Mutating a minibinder against a cyanobacterial ABM domain protein

The target is an ABM domain-containing protein from Cyanophyceae.

Target sequence: MILRILRAQIFHELRDEFEKGPAIMSVKLVLSQKGCVSCQVTKPLHKTSNTYAMISLWENKESLQAFAGEDFEKAAIPAGMNRYISSCSVEHYISTEPFRPKS

Starting binder, 67 residues: QEEEFTPEEREIIEALKRIKREAVERGESQEEIEEVFLAVFEELQEKYGGSLRLIAVVLYAFTLPPQ

Predicted starting complex, target first:
Amino acid sequence: MILRILRAQIFHELRDEFEKGPAIMSVKLVLSQKGCVSCQVTKPLHKTSNTYAMISLWENKESLQAFAGEDFEKAAIPAGMNRYISSCSVEHYISTEPFRPKS
Amino acid sequence: QEEEFTPEEREIIEALKRIKREAVERGESQEEIEEVFLAVFEELQEKYGGSLRLIAVVLYAFTLPPQ
Repeated sequence: MILRILRAQIFHELRDEFEKGPAIMSVKLVLSQKGCVSCQVTKPLHKTSNTYAMISLWENKESLQAFAGEDFEKAAIPAGMNRYISSCSVEHYISTEPFRPKS
Repeated sequence: QEEEFTPEEREIIEALKRIKREAVERGESQEEIEEVFLAVFEELQEKYGGSLRLIAVVLYAFTLPPQ
């Protein structure tokens, strides 16, 4: 499986608005994509940080390419997000099985 | 400000704007509006195939003011 991490800088004054609507809608739309195994969006740990991440897991390279295009490693701000996102970056990793604590 | 939406994408945006406006007029919650947008997106996905581009079109319409 392939892990995609998109990091975005959100304009500071728009953080609450972004969290309450666009972030949630984005996750729901991505989760509905063929081959998307999971998707979440984060919040900054610190009030002074404007860095958000969307972390998505994809079954294979083919599903990721169908979603993000052939040049999926090139970051681009979606048209509906220019208002919220000043910059973004994207990284990809081969996902391994997570280690879990014993119950 | 470069809006690269095709005529077909612009028709989708206008349809979603109408759907959102009507839902607001019915007094639907934001969560109910999100569910309507997701349902429409699933139909569009069947017709056009899923992609970041289609998500961008739907998300653009979702973020517009309901006027």

The site includes a helical stretch of the target from G21 to S32, the adjoining Q33, helical A66 and F67, and a loop from P78 to Y84. The binder meets it mainly with its second and third helices.

All structures, and all verdicts on whether binding rises, falls or holds, are computed rather than measured. Each round mutates the incumbent, the best binder so far, and mutations carry forward only when they improve on it.

Q: Can L38F/L52E be regarded as beneficial for engaging the target?

A: Yes, it is predicted to be beneficial, and becomes the incumbent. In helix 2, L38 only grazes the target, whereas the larger F38 rests against target K28, L29 and S32. In helix 3, E52 keeps leucine's packing and backbone hydrogen bond with target F67. The ring may fill space better, but this round cannot separate the two mutations.

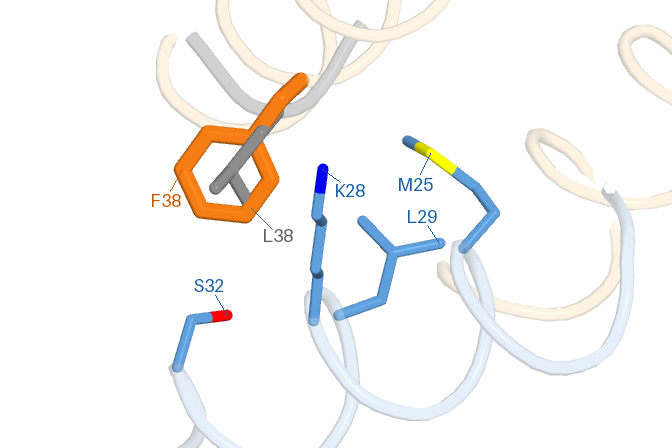
L38F, with the old side chain gray, the new one orange, and target M25, K28, L29 and S32 blue. Dashes in these pictures mark polar contacts in a single prediction; a bond that most other predictions lack is treated as absent in the text.

Q: Does F37Y/A56L leave the target bound more firmly than the incumbent does?

A: No, far less firmly, by prediction. Position 37 in helix 2 just brushes target M25 either way. In helix 3, A56 skims target A79 and G80, while L56 presses on P78, possibly crowding that loop.

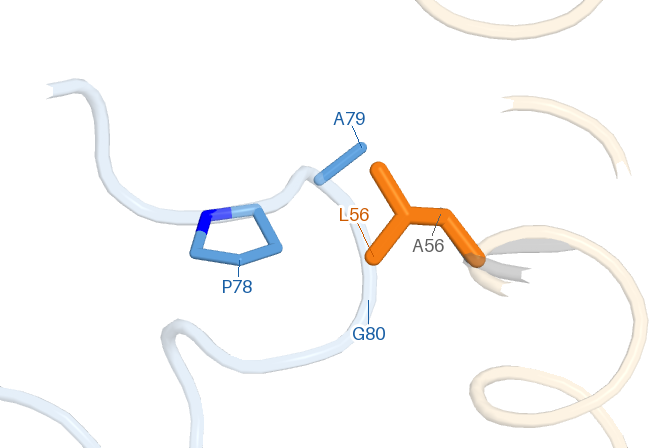
A56L beside target P78, A79 and G80.

Q: How does E34I/G50E alter the interaction?

A: The modelled interaction is essentially unaltered. I34 in helix 2 lies against target I24, M25 and K28 but gives up the salt bridge to K28. Binder E35 takes over that bridge, perhaps compensating. Loop position 50 stays marginal.

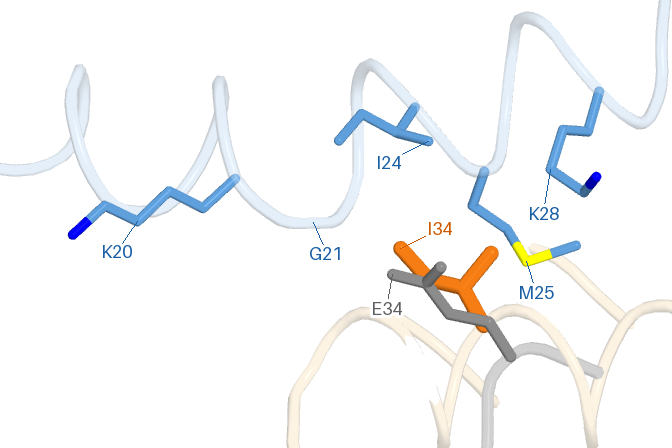
E34I near target I24, M25 and K28.

Q: Is E3T/Q30N a stronger or weaker binder than the incumbent?

A: Weaker, as computed. Loop residue E3 leans on target A79, and Q30 in helix 2 hydrogen-bonds to the backbone of target K20. Neither replacement holds a steady contact, plausibly because both are shorter.

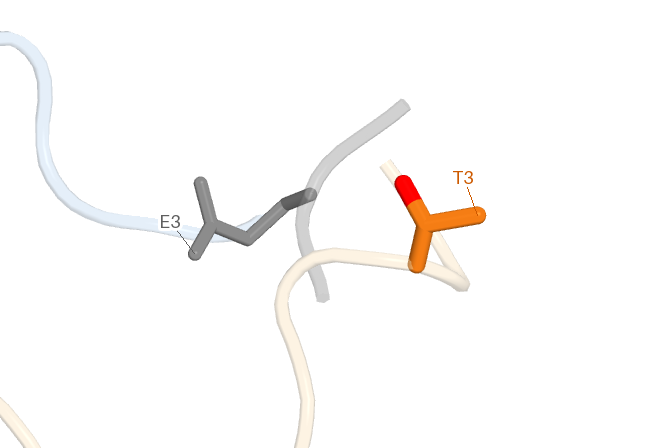
E3T, with the old binder laid onto the new pose and no target residue close enough to draw.

Q: Could you check whether F38L/G50P gives the target a stronger partner?

A: The prediction is a weaker one. L38 keeps target K28 and L29 but trades S32 for M25. P50, like glycine, hardly meets the target, yet neighbouring binder S51 loses its backbone hydrogen bond to target Q33. Either the missing ring or a stiffer loop could be responsible.

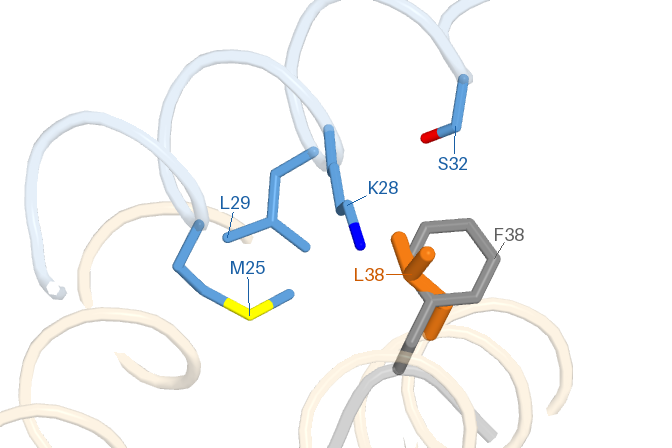
F38L with target M25, K28, L29 and S32.

Q: Would E34Q strengthen the binder's grip?

A: No, it weakens the predicted grip. Q34 stays against target M25 and hydrogen-bonds to the target K20 backbone, a bond that binder Q30 loses. A neutral amide cannot keep the salt bridge to target K28, which is the likely cost.

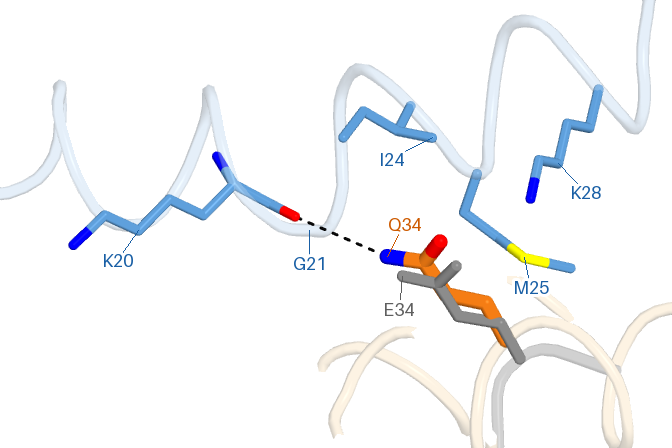
E34Q near target K20, M25 and K28.

Q: Is S51D/A56F beneficial for engaging the target?

A: No, it is predicted to be highly detrimental. Loop residue D51 preserves serine's backbone hydrogen bond to target Q33, while F56 reaches target P78, as leucine did. Bulk at 56 is again the suspect, though the new charge at 51 may contribute.

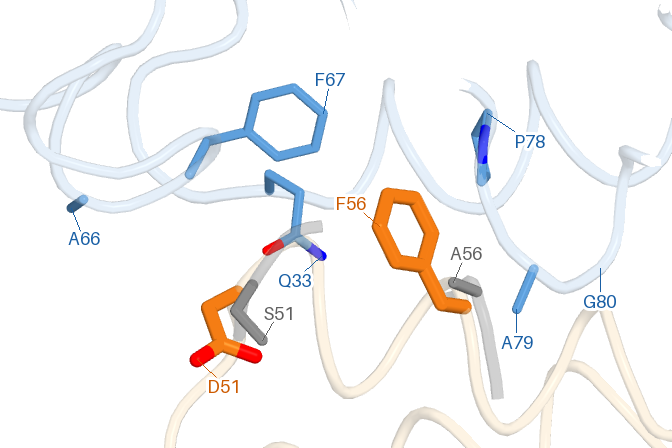
S51D/A56F with target Q33, F67 and P78 to G80.

Q: I'm curious, does E52M/A56T leave the target more firmly bound?

A: No, less firmly in the model. M52 retains the contacts with target F67 and adds A68, while T56 settles against target P78 and A79. The extra contact does not pay off, perhaps because 52 loses its charge or because 56 grows.

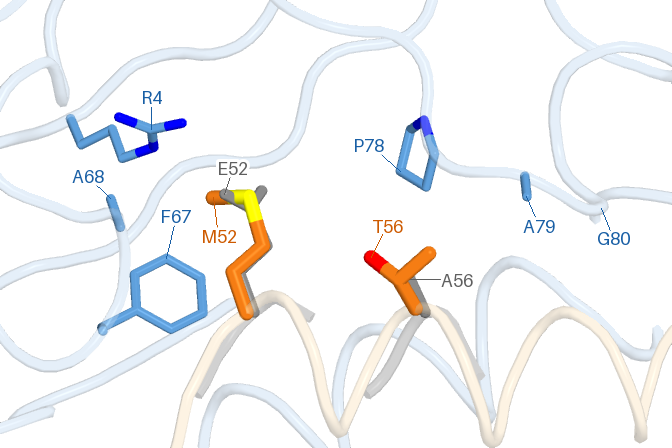
E52M/A56T with target R4, F67, A68, P78 and A79.

Q: What does A56G/T63Y do to the interaction?

A: The computed interaction is enhanced, making this the incumbent. In helix 3, T63 contacts target P22, R83 and Y84; Y63 instead covers G21, P22 and M25 and hydrogen-bonds to the G21 backbone. G56, like alanine, only skims the target loop, where binder E3 gains hydrogen bonds to the G80 and M81 backbones. Either mutation, or both, may deserve the credit.

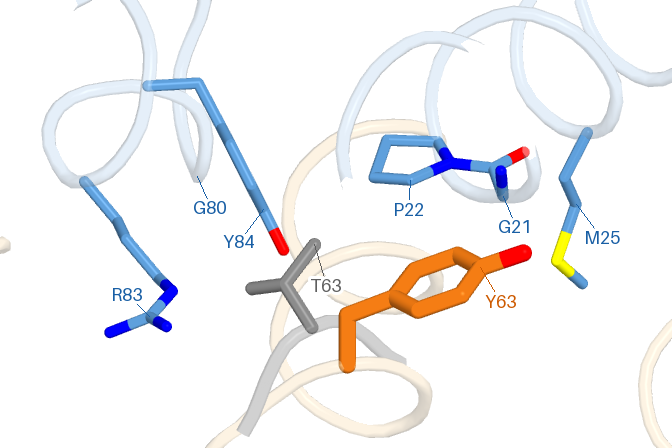
T63Y among target G21, P22, M25, R83 and Y84.

Q: Does F41T/S51I make a stronger or weaker binder?

A: Weaker, by prediction. T41 in helix 2 still meets target L29 and adds a hydrogen bond to Q33. I51 lies against target Q33 and F67, switching its backbone bond from the former to the latter. These gains may be outweighed by losing the ring at 41, or binder E3's bonds to target G80 and M81.

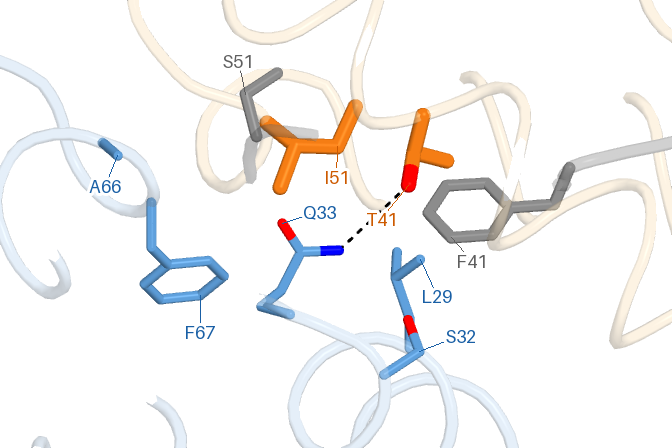
F41T/S51I with target L29, Q33 and F67.

Q: Does E34Q/F38L give the target a stronger partner than the incumbent?

A: No, the prediction is an equivalent one, so the incumbent stays. E34 by now scarcely reaches target K28, and Q34 is similarly peripheral. L38 touches target K28 and L29, as phenylalanine does.

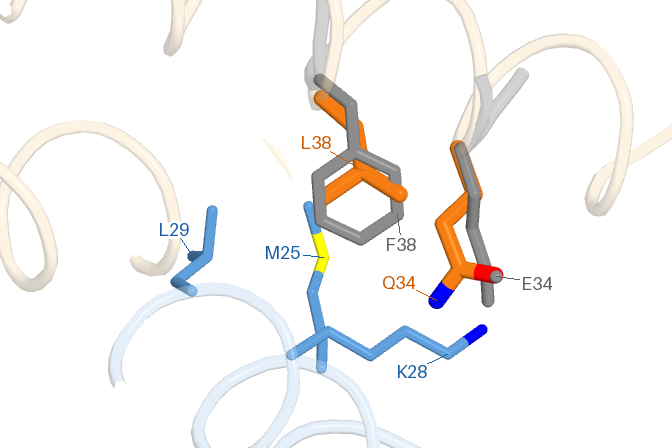
E34Q/F38L beside target M25, K28 and L29.

Q: Would E3N/Y63M tighten the grip on the target?

A: No, modelled binding stays roughly where it was. N3 abandons glutamate's hydrogen bonds to target G80, M81 and N82. M63 loses the bond to target G21 and nestles against P22, M81 and Y84. This new hydrophobic packing may offset the losses.

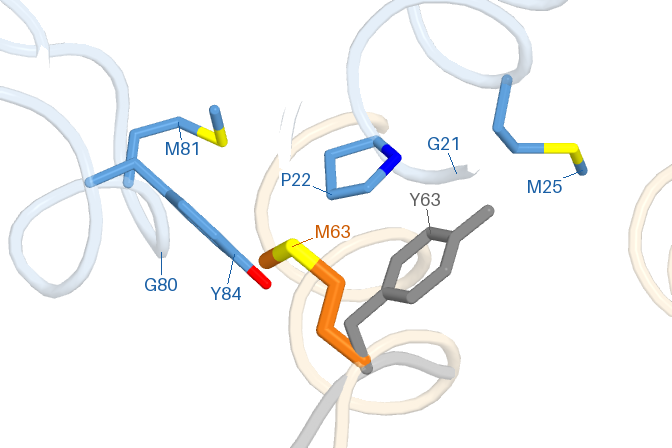
Y63M among target G21, P22, M81 and Y84.

Q: Can E34Q alone be regarded as beneficial in the present incumbent?

A: Yes, it is predicted to be beneficial, and is carried forward. Q34 rests on target M25, where E34 only grazed K28. Unlike in round 6, there is no salt bridge to lose, which probably explains the reversal. The result also suggests that F38L cancels this gain in round 11.

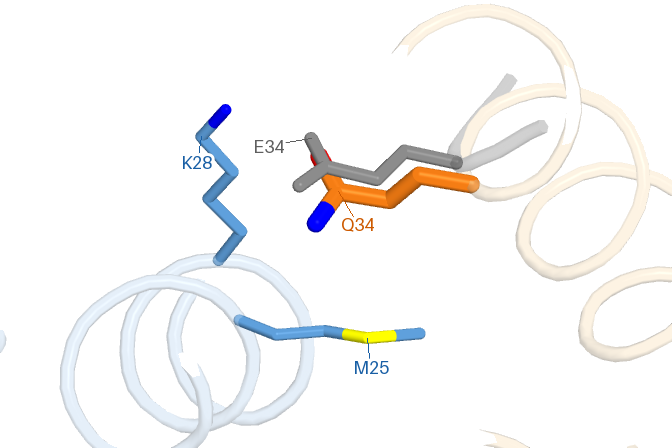
E34Q beside target M25 and K28.

Q: Is the target held more firmly with I55L?

A: No, far less firmly, as computed. In helix 3, both side chains meet target L29 and V30, but leucine exchanges Q33 for F67, and binder E3 loses part of its hold on the target loop. Isoleucine's branching may fit better, though the contacts do not explain so large a drop.

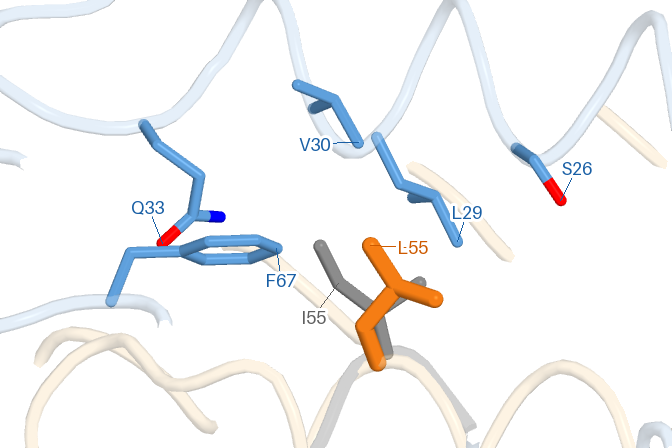
I55L among target L29, V30, Q33 and F67.

Q: How does E52K change the interaction?

A: The predicted interaction is greatly diminished. K52 keeps the contacts with target F67, but leaves P78 and puts a positive charge near target R4. Repulsion between like charges is the likely cause.

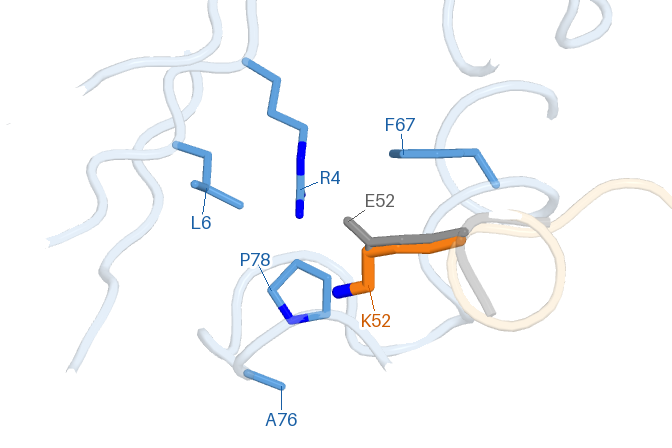
E52K near target R4, F67 and P78.

Q: Is F38V stronger or weaker than the incumbent?

A: Weaker, in the model. F38 spans target M25, K28 and L29, whereas valine reaches only M25 and seems too short to cover this helix face.

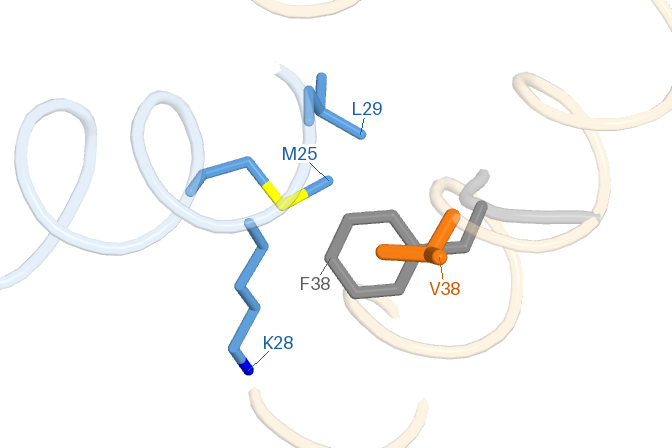
F38V beside target M25, K28 and L29.

Q: Could F41Y/S51N give the target a stronger partner?

A: No, a weaker one is predicted. Y41 stays on target L29 and hydrogen-bonds to Q33, while N51 swaps serine's backbone bond to Q33 for contact with target F67. Binder Q45 and I55 also lose Q33, so the rearrangement there may cost more than it gains.

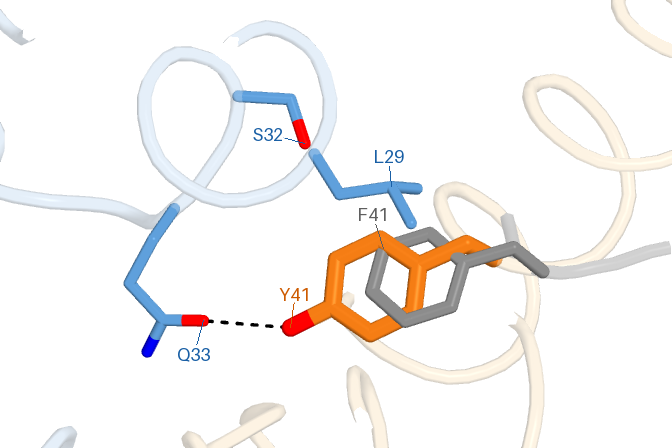
F41Y with target L29, S32 and Q33.

The best design comes from round 13. It carries E34Q/L38F/L52E/A56G/T63Y and is predicted to bind far better than the start.

Final sequence: QEEEFTPEEREIIEALKRIKREAVERGESQEEIQEVFFAVFEELQEKYGGSERLIGVVLYAFYLPPQ

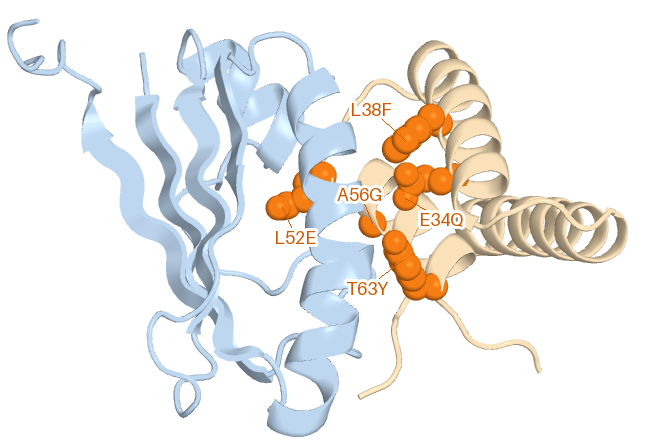
The final complex, target pale blue and binder pale orange, with side chains that differ from the start as orange spheres.

The predictions favor a hydrophobic face over target M25, L29 and V30, supplied by binder F37, F38, F41, I55, L59 and F62. The evidence is clearest for phenylalanine at 38 and isoleucine at 55. Around that face, binder Q45 and the S51 backbone hydrogen-bond to target Q33, and E52 holds target F67. Binder Y63 and E3 add bonds to the target backbone, though replacing both together is tolerated. Position 34 favors glutamate over glutamine while it bridges to target K28, and glutamine once that bridge is gone.

The predictions disfavor a positive charge at 52, leucine at 55 and smaller side chains at 38. They also argue for keeping serine at 51 and nothing larger than alanine at 56, although those positions are only ever changed alongside another.